# A nanobody interface on UPF0225 protein CTY14_00040

The nanobody covered a patch of UPF0225 protein CTY14_00040 where helices and strands brought aromatic and aliphatic side chains together, with polar residues and loops alongside. All structures and binding outcomes here were computed predictions, and none was measured.

Target sequence: MSECPCGSGNAYQACCEQYHLGIAAPNAEALMRSRYSAYVLKLEAYLLTTWHPDTRPADLNLNQDPIKWLGLQVKKYKKIDENHAVVEFVARYKHADNLSGRAERLHETSQFERIHANWYYLNGDHQ

Starting binder: QVQLQESGGGLVQAGGSLRLSCAASAAISNFYIMGWYRQAPGKERAAAAAATKGGGTYAADSVKGRFTISRDNAKNTVYLQMNSLKPEDTAVYYCAAILSPMDPTTYWGQGTQVTVSS

Co-folded model of the target and the binder:
């Protein structure tokens, strides 16, 4: 029983796996955690499918990604209205070319939009 | 929205040197990757050199030993020192940035012409 990469403290099978298998995330925080776990597990299709159509990239090239993810801390979740929310988080990672060096920090406030009952990642402001 | 502004291009004799600068206009201080691409006439745009936030650098085989990339994170500026320039280095040089390992969006500068005469 492995711990979910998102840092919730729950087993993966009781946390993000259900969303990776097709159950819609109930809110933007759950979606953000599931997307972080998808980066860790290199689930590119899940990331693209949960990306807002207006901002979705053509591909992510995760198989060529030299990133080792080290953890996630959700700092703040705010539902703006029924269809808009923001999540502030810090993720830590290392580059493949500097595995013995210090971890880097990604500090982002991500915007999410709900379309027909499904939440999507729209974009993020980096801090 | 990130804006990138290149400077330092121009005309130089073979064997000479130029230093390109690229400053970001946004308050973002910690870009994931910044670097330089170049596009010679009739060629596809290709990576010349890049620097990661963690201090790693990359340089294309065609410019190794001659081009040195450096990054001043406090100024959100990347530099390309180009030494021992050859006519085949003639190209439009573009600054590029990727802000996040979770966002593949590449931001591009307008380009600066480097012309190396024989």
């Amino acid at each position: 029983m492995s711990e979910c990469p998102c840092g919730s403290g729950n087993a993966y099978q009781a946390c993000c796996e259900q969303y990776h298998l097709g159950i819609a995330a109930p809110n933007a925080e759950a979606l953000m955690r599931s997307r972080y776990s998808a980066y860790v597990l290199k689930l590119e299709a899940y990331l693209l499918t949960t990306w807002h159509p207006d901002t979705r990239p053509a591909d992510l090239n995760l198989n060529q990604d030299p990133i080792k993810w080290l953890g996630l801390q959700v700092k703040k979740y705010k539902k703006i209205d029924e269809n808009h929310a923001v999540v502030e988080f810090v993720a830590r990672y290392k580059h493949a070319d500097n595995l013995s060096g210090r971890a880097e920090r990604l500090h982002e406030t991500s915007q999410f939009e709900r379309i027909h009952a499904n939440w999507y990642y729209l974009n993020g402001d980096h801090q | 929205q990130v804006q990138l502004q290149e400077s330092g291009g121009g005309l130089v004799q073979a064997g000479g040197s130029l230093r390109l600068s690229c400053a970001a206009s946004a308050a973002i201080s910690n870009f994931y990757i910044m670097g330089w691409y170049r596009q010679a006439p009739g060629k596809e745009r290709a990576a010349a050199a890049a620097a990661t936030k963690g201090g790693g650098t990359y340089a294309a085989d065609s410019v190794k030993g001659r081009f040195t990339i450096s990054r001043d994170n406090a100024k959100n500026t990347v530099y390309l020192q180009m030494n021992s320039l050859k006519p085949e280095d003639t190209a439009v040089y573009y600054c590029a940035a990727i802000l996040s390992p979770m966002d593949p969006t590449t931001y591009w500068g307008q380009g600066t012409q480097v012309t190396v005469s024989s």

Numbering runs sequentially along each chain and follows no antibody scheme. At each step, a script applied one or more swaps to the parent sequence, meaning the best design up to that point.

## CDR3 and CDR1 on the aromatic surface

In step 1, M102I in CDR3 made the binder inferior to the parent sequence in predicted binding. Binder Met102 had nestled among target Tyr36, Tyr39, Trp69, Phe89 and Leu106, with its backbone hydrogen-bonded to Tyr39. The variant could not be placed reliably on the target and was dropped. Isoleucine is shorter and branches next to the backbone, so it probably fitted this pocket less well than flexible methionine.

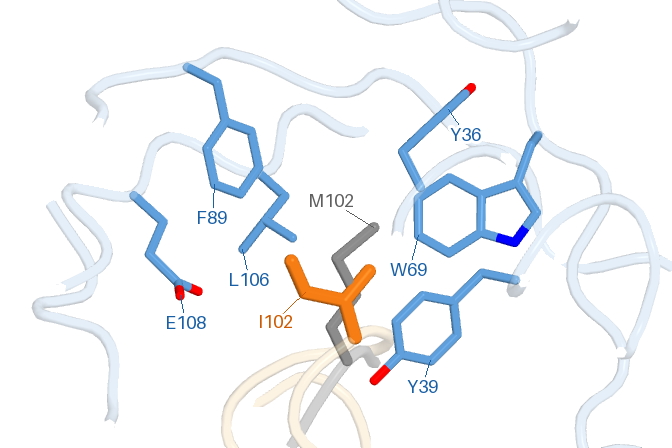
M102I, with the old side chain in gray, the new one in orange and target residues, including Tyr36, Tyr39 and Trp69, in blue. These views use one predicted model apiece and draw its polar contacts as dashes; the description keeps to bonds found in a majority of the models.

Step 2, Y32K+L99I across CDR1 and CDR3, weakened predicted binding and was discarded. Binder Tyr32 had rested against target Ile67, Tyr93 and His95, and binder Leu99 against target His126. No dependable binding geometry emerged for the variant. Lysine may have been a poor substitute for a flat ring on these strand residues, but the two swaps could not be judged separately.

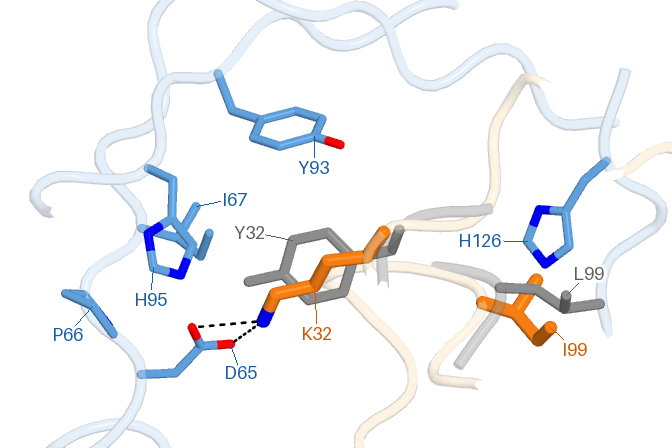
Y32K+L99I with target Ile67, Tyr93, His95 and His126.

In step 3, Y32F rendered the binder less potent in the prediction, so the parent sequence stayed. Phenylalanine retained the ring that had met target Ile67, Tyr93 and His95, yet the binder's placement became uncertain. This pointed to a role for the hydroxyl, which the contacts did not explain, since it had no steady hydrogen bond to the target at this stage.

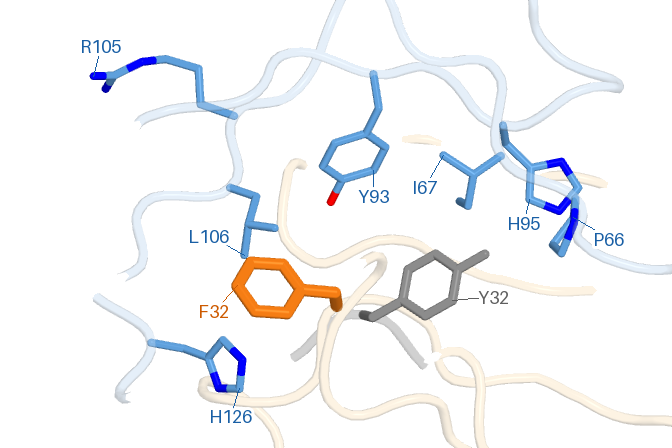
Y32F with target Ile67, Tyr93 and His95.

For predicted binding, L99S+M102V in step 4 fell below the parent sequence and was set aside. Both CDR3 swaps shortened a side chain, one facing target His126 and the other in the aromatic pocket, and the resulting complex was too uncertain to read. Valine branches as isoleucine does and may have shared its difficulty, though serine could also have contributed.

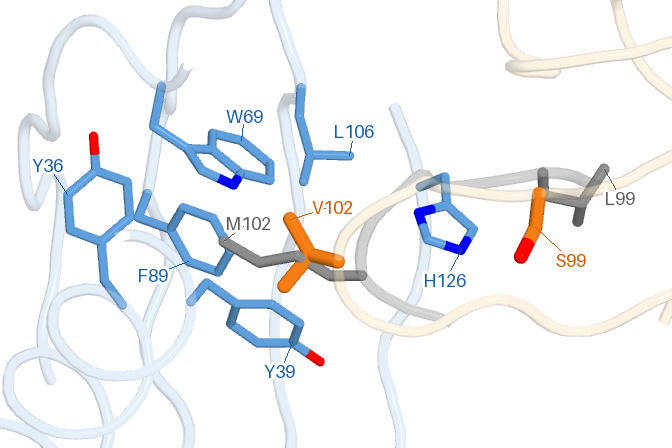
L99S+M102V laid onto the earlier design's pose, with target Tyr39, Trp69 and His126.

## The polar loops and the neighboring strands

Step 5, the CDR2 swap G56S, left predicted binding about where it was and was not kept. Binder Gly56 had no regular partner, and serine only grazed target Asp97 and Asn98. A small polar group apparently added little against this loop.

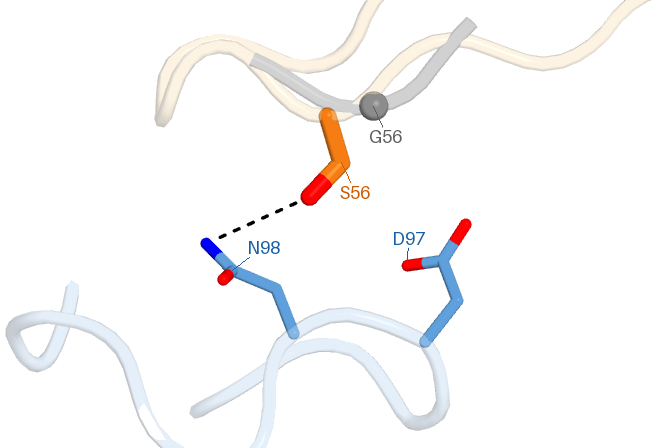
G56S with target Asp97 and Asn98.

In step 6, I98R in CDR3 yielded a binder predicted to be more potent. Binder Ile98 had made no lasting contact, whereas arginine formed a salt bridge with target Asp65. Binder Tyr32 also gained a hydrogen bond to that aspartate. The long, positively charged side chain seemed to draw an acidic loop residue into the interface, and I98R entered the parent sequence.

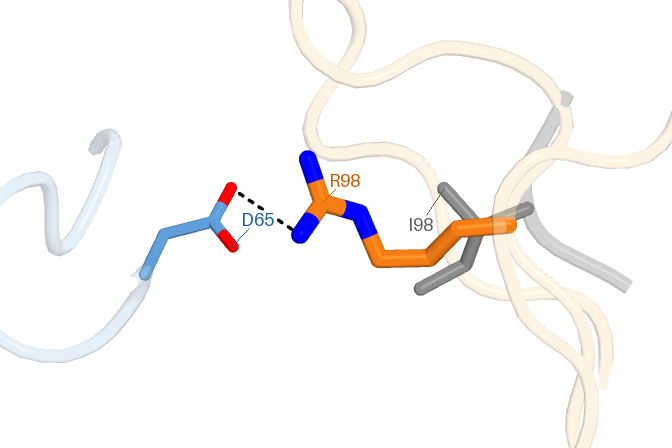
I98R with target Asp65.

In step 7, Y32P made the binder far inferior to the parent sequence in modelled binding, and it was rejected. Binder Tyr32 had been hydrogen-bonding to target Asp65 while lying against Asp65, Ile67 and Tyr93. With proline, no trustworthy arrangement was found. Proline offers neither an aromatic ring nor a hydroxyl, and its constrained backbone may also have distorted CDR1.

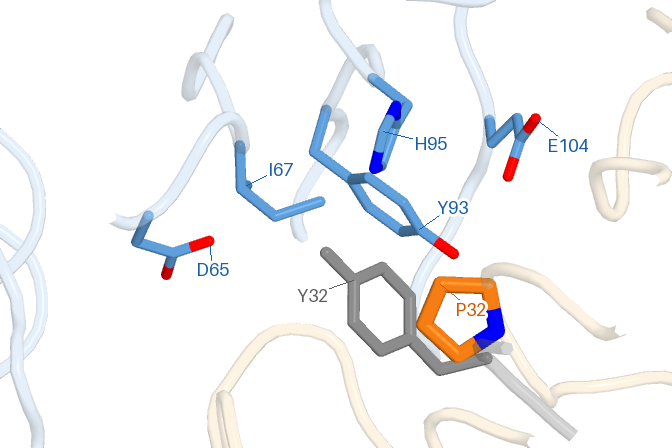
Y32P with target Asp65, Ile67 and Tyr93.

Step 8, I33R+G56Y across CDR1 and CDR2, strengthened predicted binding, and both swaps were carried forward. Binder Ile33 had lacked a stable partner, and arginine there made another salt bridge to target Asp65. Binder Gly56 had by then just brushed target Asn98, while tyrosine lay against both Asp97 and Asn98. Either the charge pairing or the broader coverage of the loop could have produced the gain.

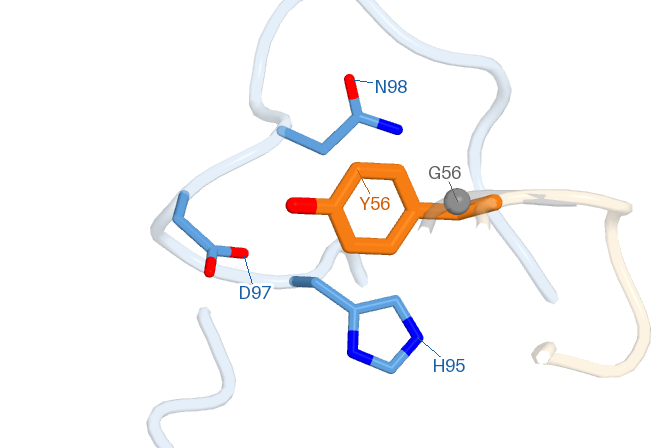
G56Y with target His95, Asp97 and Asn98.

In step 9, Y32F+G54Y rendered the binder much less potent in the prediction, and neither swap was retained. Binder Phe32 still met target Ile67, Tyr93 and His95 but lost both the hydrogen bond and the packing with Asp65. In CDR2, the backbone hydrogen bond from Gly54 to target Glu104 gave way to tyrosine packing against target Arg102 and Glu104. Step 3 made the missing hydroxyl a likely contributor, although replacing a flexible glycine may have added to the cost.

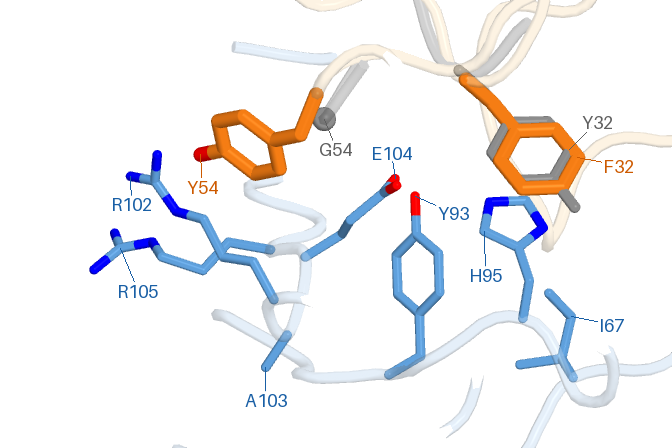
Y32F+G54Y with target Tyr93, His95, Arg102 and Glu104.

## The CDR3 pocket and its rim

In terms of computed binding, R98H+P104K in step 10 was far inferior to the parent sequence, which stood. Histidine at binder position 98 gave up the salt bridge to target Asp65. Binder Pro104 had sat against target Trp51, Pro57 and Leu60, and lysine kept only Leu60 while forming its own bridge to Asp65. A hydrogen bond from binder Thr52 to target Glu104 also disappeared. The new charge pair evidently could not offset these losses.

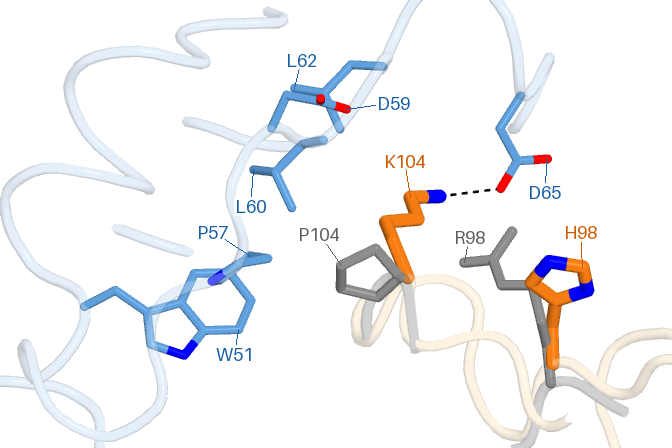
R98H+P104K with target Trp51, Pro57, Leu60 and Asp65.

Step 11, the CDR3 swap D103G, reduced predicted affinity and was dropped. Binder Asp103 had no steady hold on the target, and glycine only skimmed target Tyr39, Trp51 and Leu60. Elsewhere, binder Asn30 left target Gln127, and binder Thr52 and Lys53 lost their hydrogen bonds to target Glu104 and the Arg105 backbone, respectively. Glycine may have loosened CDR3 and shifted how the other loops sat.

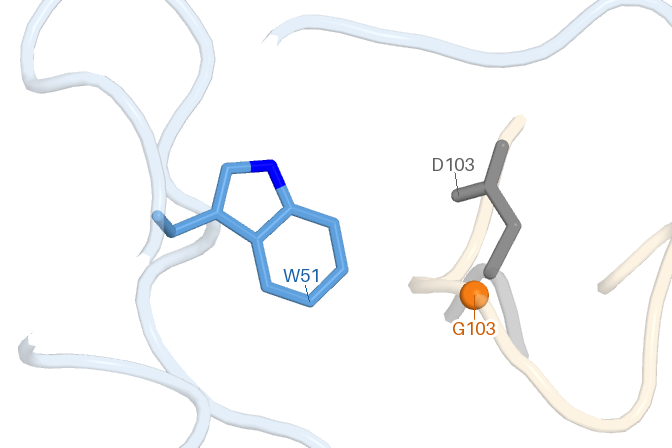
D103G with target Trp51.

In step 12, Y56H+M102W gave a binder expected to be less potent, and the parent sequence was unchanged. Binder His56 gained a hydrogen bond to target Asn98 but lost tyrosine's contact with Asp97. Binder Trp102 preserved methionine's pocket contacts and the backbone hydrogen bond, and also reached target Met32. The bulky ring may have crowded the pocket, or the smaller ring at position 56 may have covered too little.

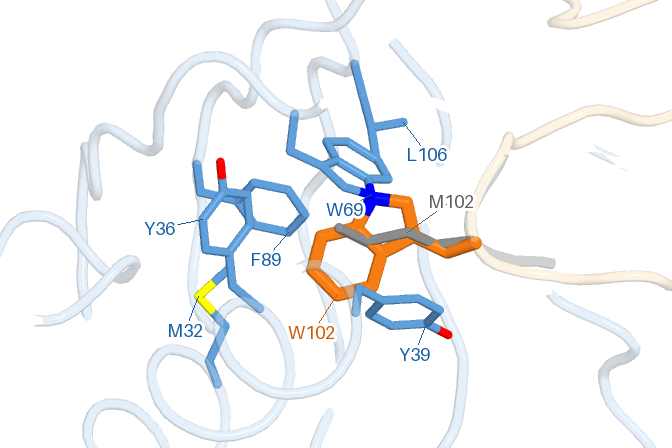
M102W with target Met32, Tyr36, Tyr39 and Trp69.

In step 13, L99R+M102Y put the binder far below the parent sequence in predicted binding, and the pair was discarded. Binder Leu99 had leaned on target His126 and binder Met102 had occupied the pocket, but the variant had no credible placement. A rigid ring with a polar tip may have suited the pocket poorly, although arginine's share of the loss was unknown.

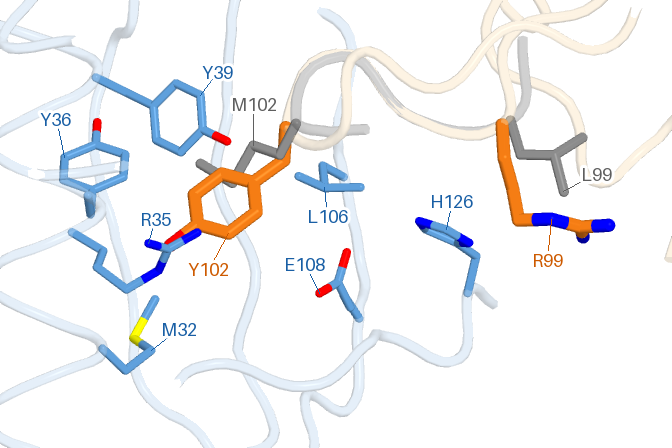
L99R+M102Y with target Tyr36, Tyr39, Leu106 and His126.

Step 14, the CDR3 swap P104L, greatly weakened predicted binding and was not kept. Leucine held on to target Leu60 and reached Leu62, but lost proline's contacts with target Trp51 and Pro57. Hydrophobic character alone therefore seemed insufficient. Lysine had lost the same partners in step 10, which suggested that covering this part of the rim mattered.

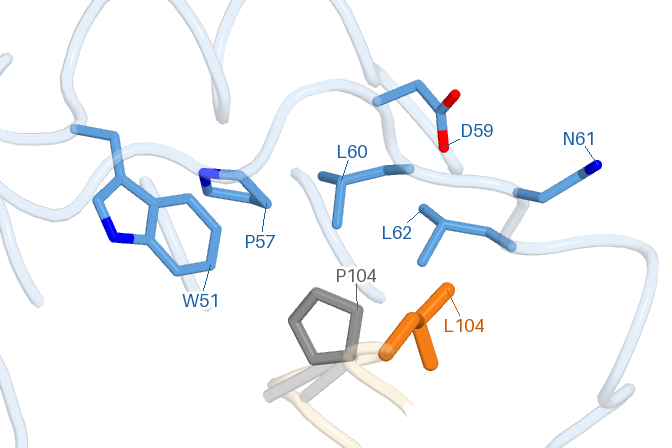
P104L with target Trp51, Pro57, Leu60 and Leu62.

## The target's C-terminus and the flanks of the site

In step 15, N30R in CDR1 left the binder about as potent as before in the prediction, and the parent sequence stayed. Binder Asn30 had rested on target Gln127, whereas arginine made only glancing contact with target His126. Neither interaction at this end of the chain appeared to count for much.

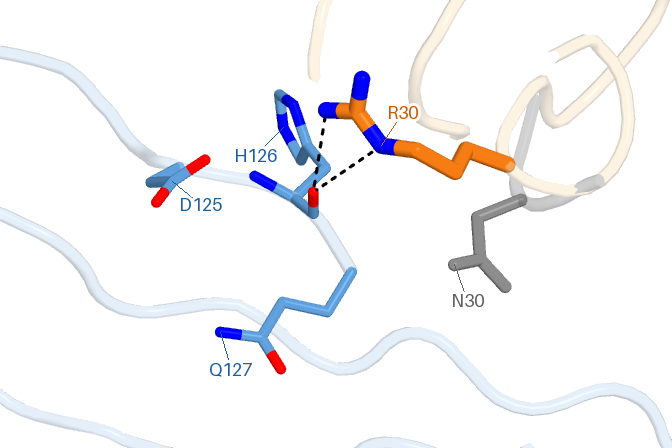
N30R with target Asp125, His126 and Gln127.

In step 16, T52H+P104F made the binder superior to the parent sequence in predicted binding, and both swaps were adopted. Binder His52 stayed against target His95, with a hydrogen bond to target Asp65 replacing threonine's to Glu104. Binder Phe104 retained target Trp51, Pro57 and Leu60 and added Tyr39 and Leu62, while binder Lys53 lost its hydrogen bond to the backbone of target Arg105. The broad phenyl ring plausibly spanned the rim as leucine had not, but neither swap was tested alone.

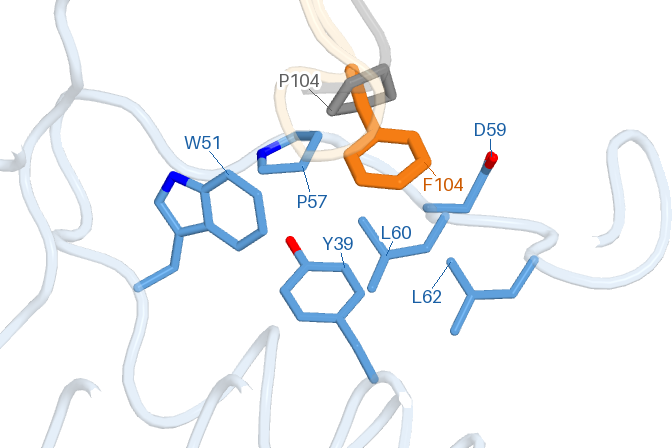
P104F with target Tyr39, Trp51, Pro57, Leu60 and Leu62.

## The interface as a whole

The best design carried I33R+T52H+G56Y+I98R+P104F. It was predicted to bind far better than the starting binder, and its interface was modelled with confidence.

Final binder: QVQLQESGGGLVQAGGSLRLSCAASAAISNFYRMGWYRQAPGKERAAAAAAHKGGYTYAADSVKGRFTISRDNAKNTVYLQMNSLKPEDTAVYYCAARLSPMDFTTYWGQGTQVTVSS

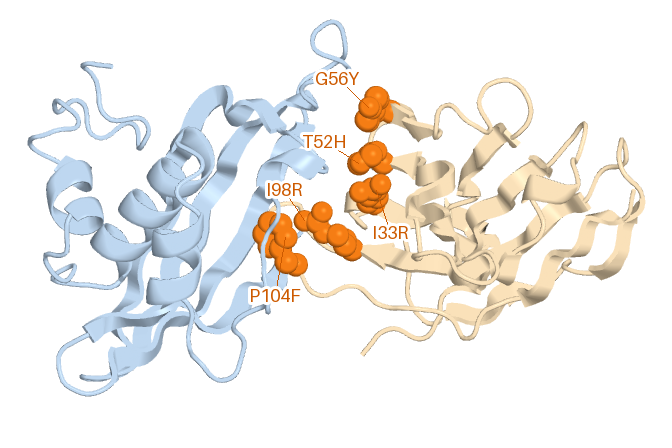
The whole final complex, with the target in pale blue, the binder in pale orange and side chains that differ from the start as orange spheres.

The predictions favored a hydrophobic CDR3 tip, with binder Pro101 against target Trp69, Tyr93 and Leu106 and the flexible, unbranched Met102 in the aromatic pocket. Binder position 104 did best with side chains that covered target Trp51 and Pro57, as proline and phenylalanine did. Nearby, binder Leu99 and Ser100 engaged target His126 through a backbone hydrogen bond and packing, respectively.

They also favored hydrogen-bond donors and positive charge around target Asp65, supplied by binder Tyr32, His52 and Arg98. Binder Arg33 had bridged to that aspartate when introduced, but was not among the final contacts. Binder Tyr56, which arrived alongside it, laid a large ring over target His95, Asp97 and Asn98.

The predictions argued against removing the ring or hydroxyl of binder Tyr32, placing glycine at position 103, or using leucine at 104. Every variant that replaced Met102 with a branched or aromatic side chain also fared worse, although only isoleucine was tried on its own.